# Designing a nanobody against a RelE/ParE family toxin

The target is a type II toxin-antitoxin system RelE/ParE family toxin from Armatimonadota.

Target sequence: MRSIVRTDEFERELLLIEPDVARSDEFLEGVEWLLSRDPVAGLQLNNRVWSLDTSEFALIEPLTVYYTFDDKRVWLLAIRRPIERPED

Starting nanobody, numbered sequentially along the chain: QVQLVESGGGLVQAGGSLRLSCAASGFTVNNHNMHWYRQAPGKEREWVAAIKKGGSTAHYADSVKGRFTISRDNAKNTVYLQMNSLKPEDTAVYYCNVVLLPGGLYGDEYWGQGTQVTVSS

The predicted pose of the binder on its target:
């Protein structure tokens, strides 16, 4: 199982989206549980960067986590609100 | 009733080949990413390979890239690891692994019991 490394950029962006530490910590627990075990769960965007759609976690708003990994670690690089299509 | 059963391990000379099988029940292998891990005595379990759900896209640890191939047979609900050019450092117990996400915050993780691979010099 891989260890998780959070970048300063990722932590800063998450705090801006969800300033409640208890809620952001709970969200991170879910993301880190999955990516440490199944880092190919996301979509590969290029040779290095992957994206994970967190809509299935629904703990806070749906977000996109950008990450990379090697054999031993997962690096959480950035987090963004997804581009949403209007639906009825 | 999820179950993963590995087989195909054994003793082989360096430079040889083995094919491991992971027979799955309780879920459909094509619907989930599937992984192989290995663990040598006294060492941490290390990731070896993954095959993405729905297709043949695969990823490998640097130490096995070019020598190992992961594949899936959907009709048999089975995942394979073809190991070529085996080295003594490939000696380990090999485990099949899946993470299932039934909904909610956390998924369920399943492991097989493992199959021993021993590569003699």
């Amino acid at each position: 199982m891989r260890s998780i490394v959070r970048t300063d950029e990722f932590e800063r962006e998450l705090l801006l989206i969800e300033p409640d530490v208890a809620r952001s910590d709970e969200f991170l627990e879910g993301v880190e549980w999955l990516l440490s075990r199944d880092p190919v769960a996301g979509l590969q965007l290029n040779n290095r960067v992957w994206s994970l759609d967190t809509s299935e976690f629904a703990l806070i708003e749906p977000l996109t986590v950008y990450y990379t990994f090697d054999d031993k670690r997962v690096w959480l690089l950035a987090i963004r609100r997804p581009i949403e299509r209007p639906e009825d | 009733q999820v179950q993963l059963v590995e087989s195909g391990g054994g003793l082989v000379q360096a430079g040889g080949s083995l094919r491991l099988s992971c027979a799955a029940s309780g879920f459909t292998v094509n619907n989930h990413n599937m992984h192989w891990y290995r663990q040598a005595p006294g060492k941490e379990r290390e990731w070896v390979a993954a095959i993405k759900k729905g297709g043949s896209t695969a990823h490998y640890a640097d130490s096995v890239k070019g020598r190992f191939t992961i594949s899936r047979d959907n009709a048999k609900n089975t995942v394979y690891l073809q190991m070529n050019s085996l080295k003594p450092e490939d000696t380990a117990v090999y485990y099949c692994n899946v993470v299932l996400l039934p909904g909610g915050l956390y998924g369920d993780e399943y492991w097989g019991q493992g199959t021993q691979v021993t590569v003699s010099s």

All structures and outcomes here are model predictions, untested by experiment.

## CDR3 and its neighbors along the target helix

What does Y106V+G107R do in the starting binder's CDR3? The mutant ranks worse. Y106 lies against target E29, G30 and W33 and hydrogen-bonds to E29, whereas valine makes no lasting contact. R107 gains a salt bridge to E29 and touches W33, but this apparently cannot make up for the missing ring.

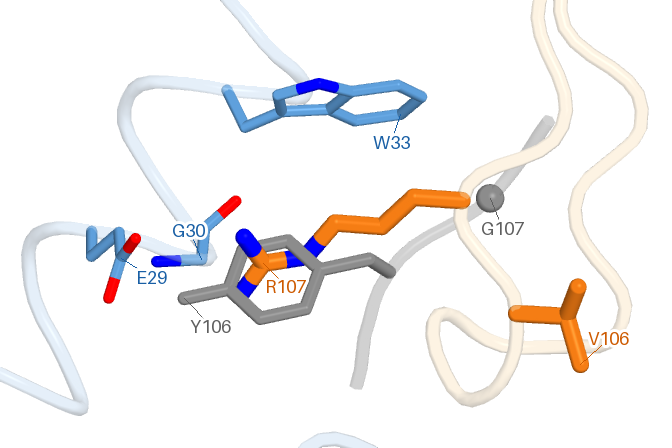
Y106V+G107R near target E29, G30 and W33, with the old binder laid onto the new pose, old side chains gray, new ones orange and target residues blue. Only one of the repeated predictions is pictured each time, with dashes for its possible hydrogen bonds; a bond that most other predictions lack is treated as absent in the text.

How does N33F+V99Y fare? It is predicted to destabilize the complex greatly, leaving no reliable binding mode. Binder N33, in CDR1, hydrogen-bonds to target D38 and touches V40, while V99, in CDR3, sits against target W33, R37 and D38. Phenylalanine cannot form that bond, and either new ring may crowd the site.

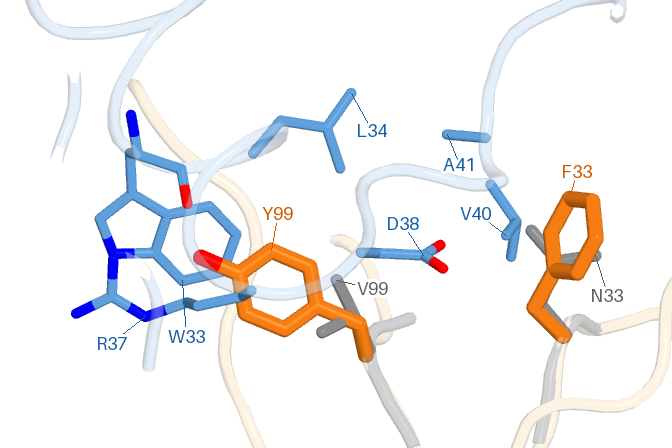
N33F+V99Y laid onto the earlier pose, near target W33, R37, D38 and V40.

What follows from L101R+L105P in CDR3? The predicted effect is positive, and this mutant becomes the current lead. R101 keeps leucine's contact with target L34 and adds a salt bridge to E56. P105 stays against target G30 and trades L59 for F57, while binder Y106 moves its hydrogen bond from E29 to the G30 backbone. Charge pairing and a stiffer loop could both contribute.

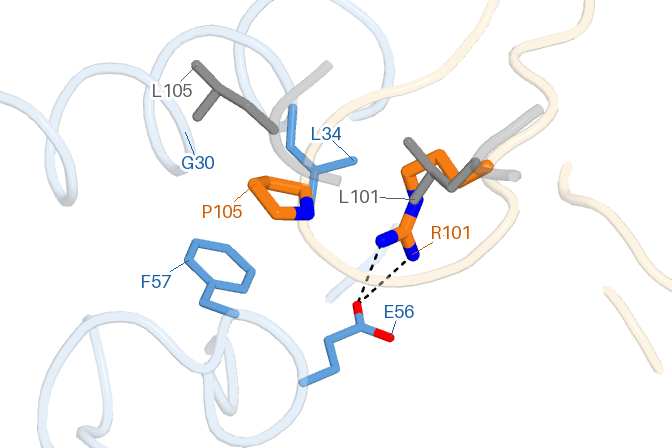
L101R+L105P near target G30, L34, E56 and F57, with the old binder laid onto the new pose.

## CDR1 at the D38 loop, with CDR3 partners

What happens with N33D+R101G? The mutant is far inferior by the score and cannot be placed with confidence. Aspartate puts a negative charge where binder N33 bonds to the acidic target D38, which probably causes repulsion. Glycine also gives up R101's contacts with target L34 and E56.

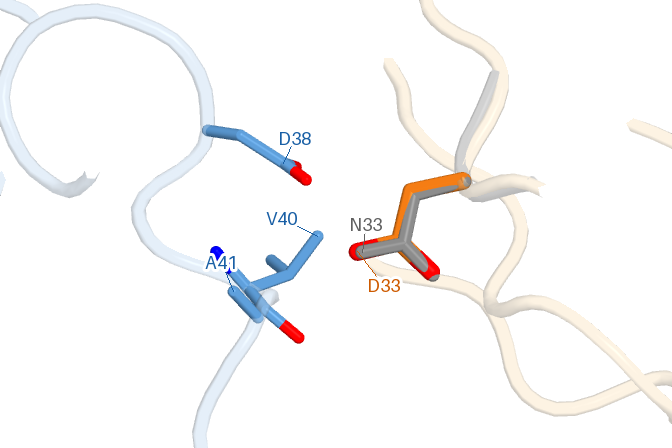
N33D laid onto the earlier pose, near target D38, V40 and A41.

What about N33K+G107Y? It ranks far worse, with no dependable pose. Lysine complements target D38 in charge but may be too long to reproduce asparagine's close hydrogen bond. Tyrosine meanwhile adds bulk where binder G107 only grazes target W33, so either replacement could be responsible.

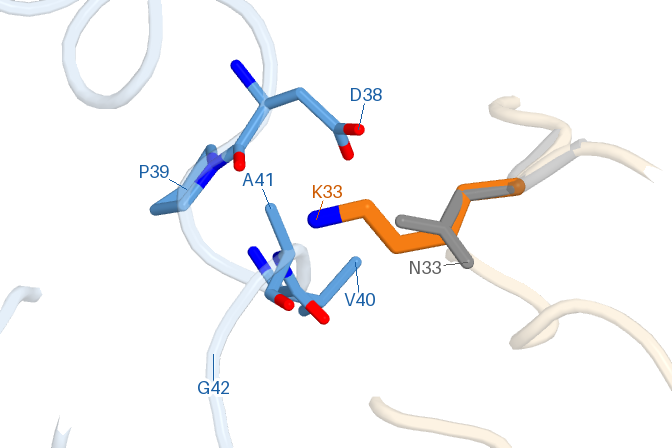
N33K laid onto the earlier pose, near target D38, V40 and G42.

How do the smaller replacements N33V+G107V compare? The predicted effect is strongly negative, and the binder's placement is uncertain. Valine is close to asparagine in size but has no polar group for target D38. At binder position 107, its branched side chain may restrict a backbone shape that glycine allows.

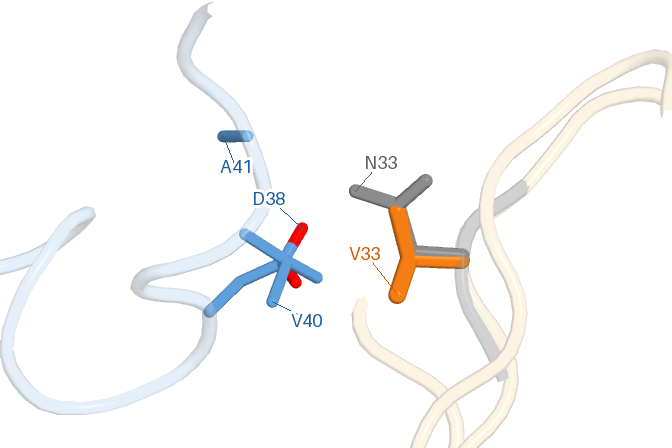
N33V laid onto the earlier pose, near target D38, V40 and A41.

## CDR3 around W33 and F57, with CDR2 partners

Where does R101L+Y106R rank? It is inferior to the current lead by the score. L101 still touches target L34 but loses the E56 salt bridge. R106 forms a salt bridge to target E29 and stays against W33, yet gives up tyrosine's contact and backbone bond at G30. As with R107 earlier, pairing with E29 does not guarantee a gain.

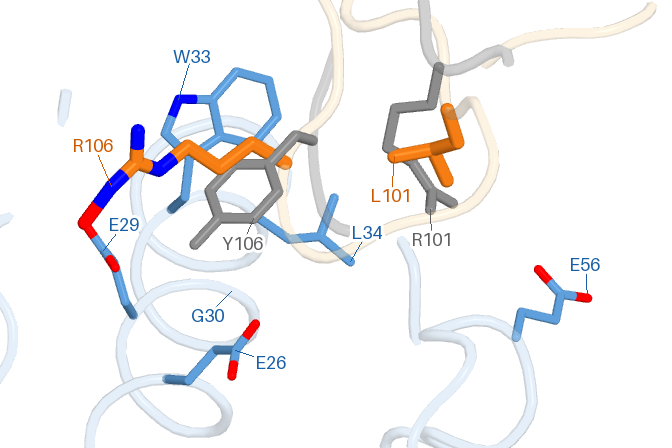
R101L+Y106R near target E29, G30, W33, L34 and E56.

What is the effect of V99Y+R101F? The pair is predicted to destabilize the complex substantially. Y99 extends valine's contact with target W33 to R37 and D38, and F101 meets W33, L34 and F57. However, the E56 salt bridge goes, binder N33 and A50 lose their packing against target V40, and P105 leaves G30. The rings may be pushing the rest of the binder out of position.

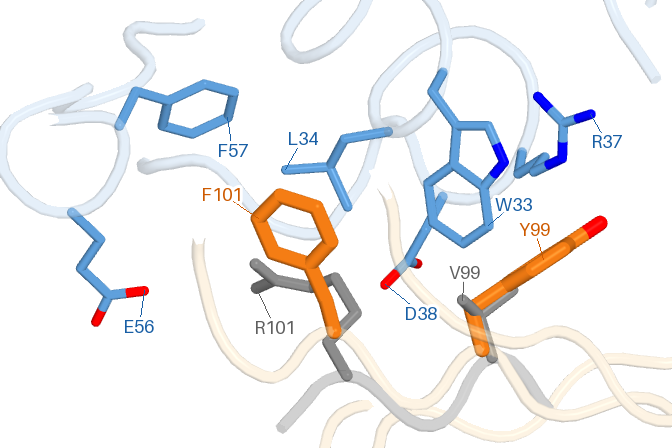
V99Y+R101F near target W33, L34, R37, D38, E56 and F57.

How does the CDR3 loop respond to G104V+G107T? This mutant ranks much worse. V104, like the glycine before it, hardly reaches target F57, though T107 now rests against W33. Binder R101 loses target L34, P105 loses F57, and Y106 loses its bond to G30. Despite new hydrogen bonds elsewhere, the loop seems to fit less well without its glycines.

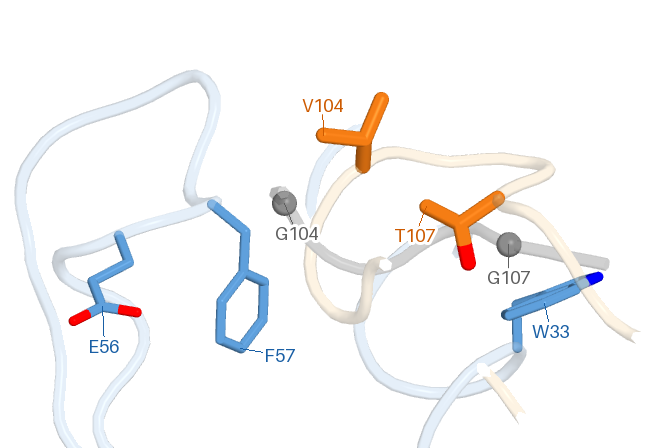
G104V+G107T near target W33, E56 and F57.

What comes of K52L+G104P? The predicted effect is negative. In CDR2, L52 keeps touching target V40 but cannot make lysine's hydrogen bonds to the V40 and G42 backbone. P104 gains contact with target F57 and L59, while binder R101 loses both L34 and E56. Proline may gain its contacts at the expense of the loop's shape.

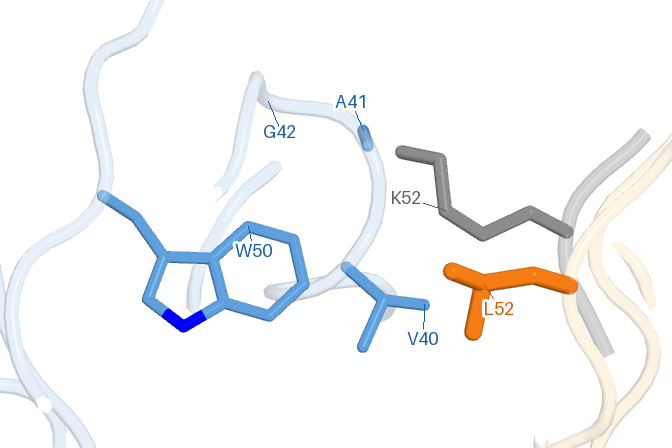
K52L near target V40, A41, G42 and W50.

What does G104E+G107V do? By the score it is far inferior, and no trustworthy pose emerges. Binder G104 lies at the fringe of target E56 and F57, so glutamate could bring like charges together. Removing both glycines, including the one beside target W33, may also strain the loop.

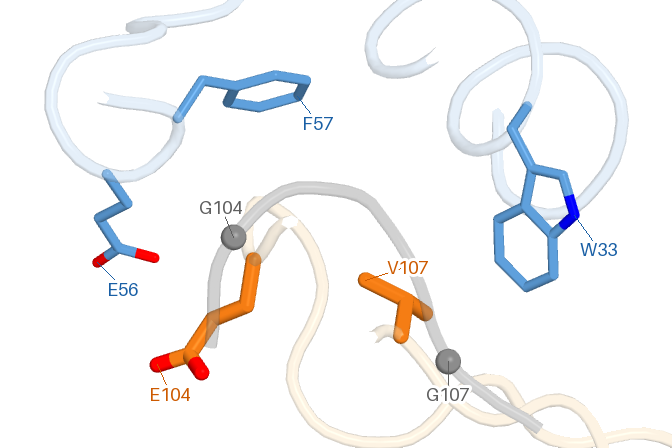
G104E+G107V near target W33, E56 and F57.

## CDR2 at V40 and W50, and the residue at 106

How does H59R+Y106S perform? It ranks far worse. In CDR2, R59 preserves histidine's contacts with target V40 and W50 and also reaches F69, although binder A50 loses V40. S106 makes no persistent contact, abandoning target G30 and W33. The missing ring is the likelier cause, since Y106V also empties this site.

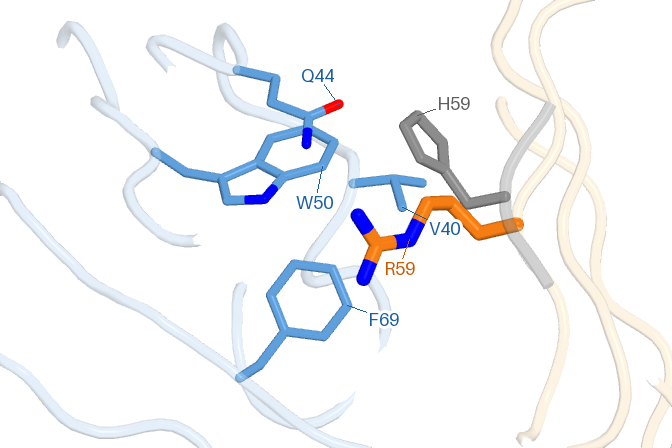
H59R near target V40, Q44, W50 and F69.

What about K52Q+Y106F? The pair is predicted to stabilize the complex and becomes the current lead. Q52 gives up lysine's backbone hydrogen bonds but touches target W50 as well as V40, and binder N33 gains a bond to the V40 backbone. F106 loses the bond to target G30 yet covers E29, G30 and W33. This suggests that the ring matters more than its hydroxyl, though neither replacement can claim the gain alone.

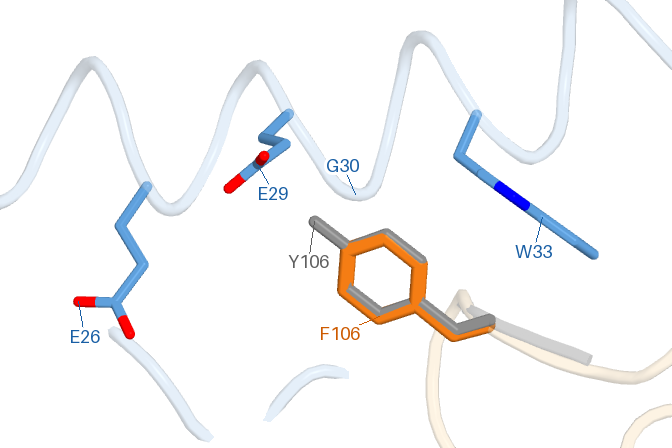
Y106F near target E26, E29, G30 and W33.

## The helix face and the adjoining loop

What happens to the current lead with G107A+E109P? Its ranking becomes far worse, and the pose is no longer reliable. Binder E109, in CDR3, lies against target R37 and forms a salt bridge with it. Proline removes that charge and constrains the backbone, while alanine takes away further flexibility beside target W33.

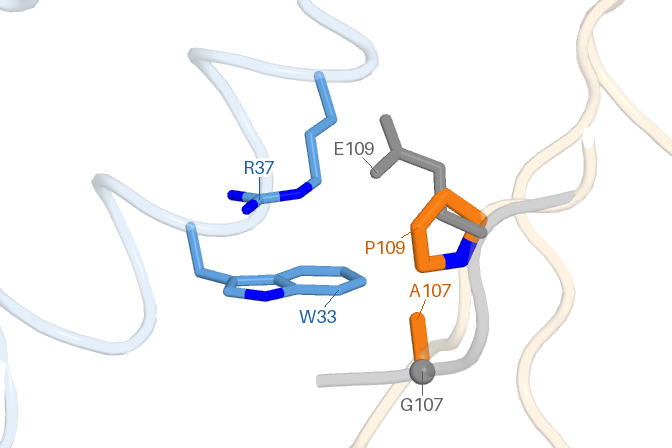
G107A+E109P laid onto the earlier pose, near target W33 and R37.

How does N33L+F106L fare? The predicted effect is severely negative, with no credible placement of the binder. Leucine cannot make binder N33's hydrogen bonds to target D38 and the V40 backbone. At position 106 it stays hydrophobic but lacks the flat face that phenylalanine lays over target G30 and W33.

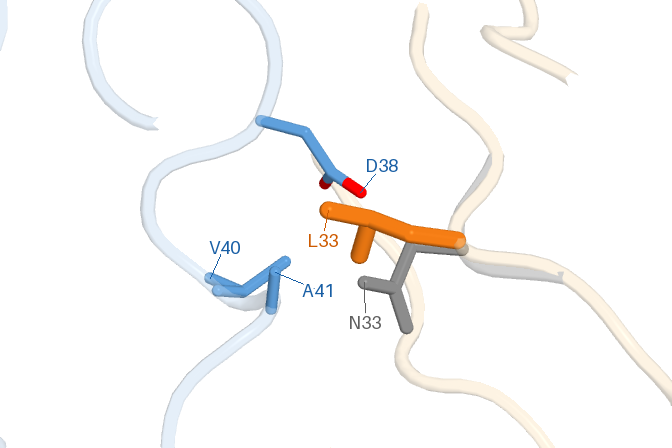
N33L laid onto the earlier pose, near target D38, V40 and A41.

Where does G104Q+G107T land? It ranks worse than the current lead. The glycines only brush target E56, F57 and W33, and neither replacement holds a contact. Binder H35 gains packing against target D38, and E109 against W33. The contacts do not explain the decline, which may reflect the loop's preference for glycine.

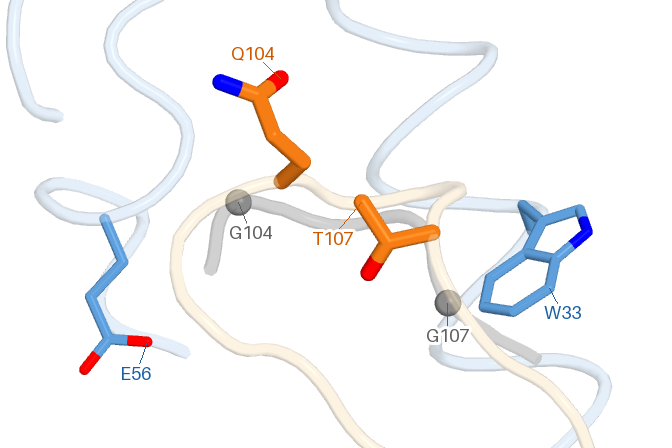
G104Q+G107T near target W33 and E56.

What does V99I+F106Y change? The predicted effect is about neutral, and the current lead stays. I99 keeps the contact with target W33 and also reaches R37. Y106 regains the bond to the target G30 backbone but no longer lies against E29. Both conservative replacements appear tolerable, unless their effects cancel.

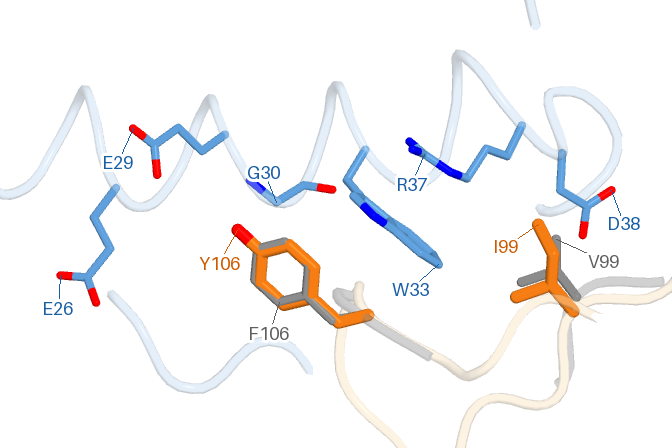
V99I+F106Y near target E29, G30, W33 and R37.

What results from H35R+G104P? The mutant is predicted to destabilize the complex heavily, and its pose is unresolved. Binder H35, in CDR1, hydrogen-bonds to target D38, and arginine may be too long for that spot despite its favorable charge. The earlier G104P mutant keeps a pose, which casts suspicion on H35R, although the backgrounds differ.

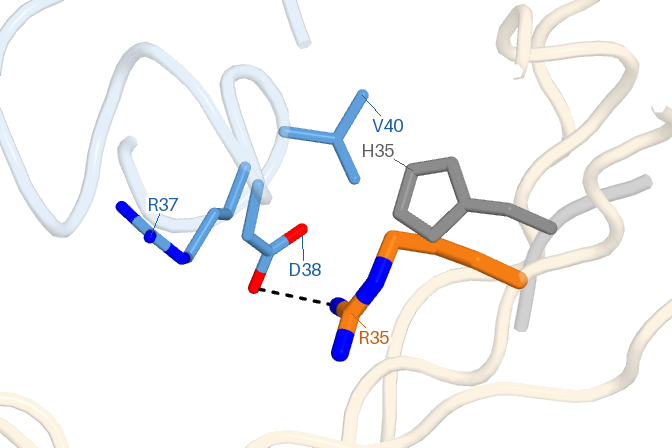
H35R near target R37, D38 and V40.

How does P102R+F106Y compare? It is superior by the score and becomes the current lead. Y106 again bonds to the target G30 backbone and rests against G30 and W33. Neither proline nor arginine at CDR3 position 102 holds a target contact. Since F106Y brings no net gain alongside V99I, P102R may help through loop shape or attraction to this acidic target, but the contacts do not establish that.

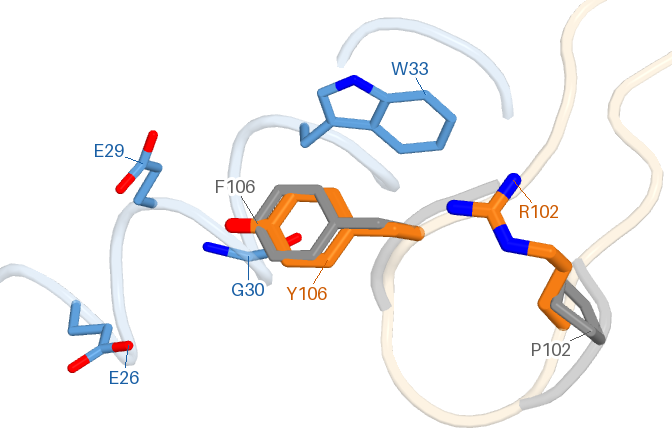
P102R+F106Y near target E26, E29, G30 and W33.

## What the target favors

This last mutant is the best overall. It carries K52Q+L101R+P102R+L105P, ranks far better than the start and has a confidently predicted interface.

Final sequence: QVQLVESGGGLVQAGGSLRLSCAASGFTVNNHNMHWYRQAPGKEREWVAAIQKGGSTAHYADSVKGRFTISRDNAKNTVYLQMNSLKPEDTAVYYCNVVLRRGGPYGDEYWGQGTQVTVSS

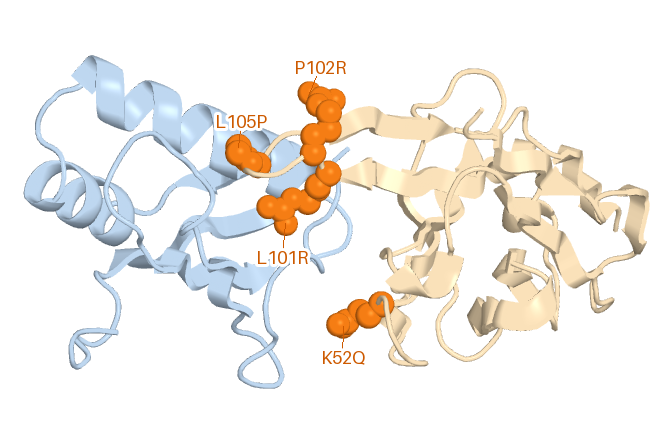
The final complex, with the target pale blue, the binder pale orange and side chains that differ from the start as orange spheres.

The predictions favor compact hydrogen-bonding side chains at target D38, supplied by binder N33 and H35. Beside them, binder Q52 and H59 cover target V40 and W50. Along the helix, the preference is for an aromatic ring at binder 106 over target G30 and W33, valine or isoleucine at 99, and an acidic E109 opposite target R37. Binder R101 against target L34 and P105 against G30 and F57 are favored as a pair, although R101's salt bridge to E56 is absent from the final model.

The predictions argue against replacing binder N33, placing a large ring at 99, losing the ring at 106, or adding side chains at G104 and G107. Because every mutant combines replacements, these preferences are inferred from recurring patterns. Extra contacts often fail to improve the ranking when existing ones are lost.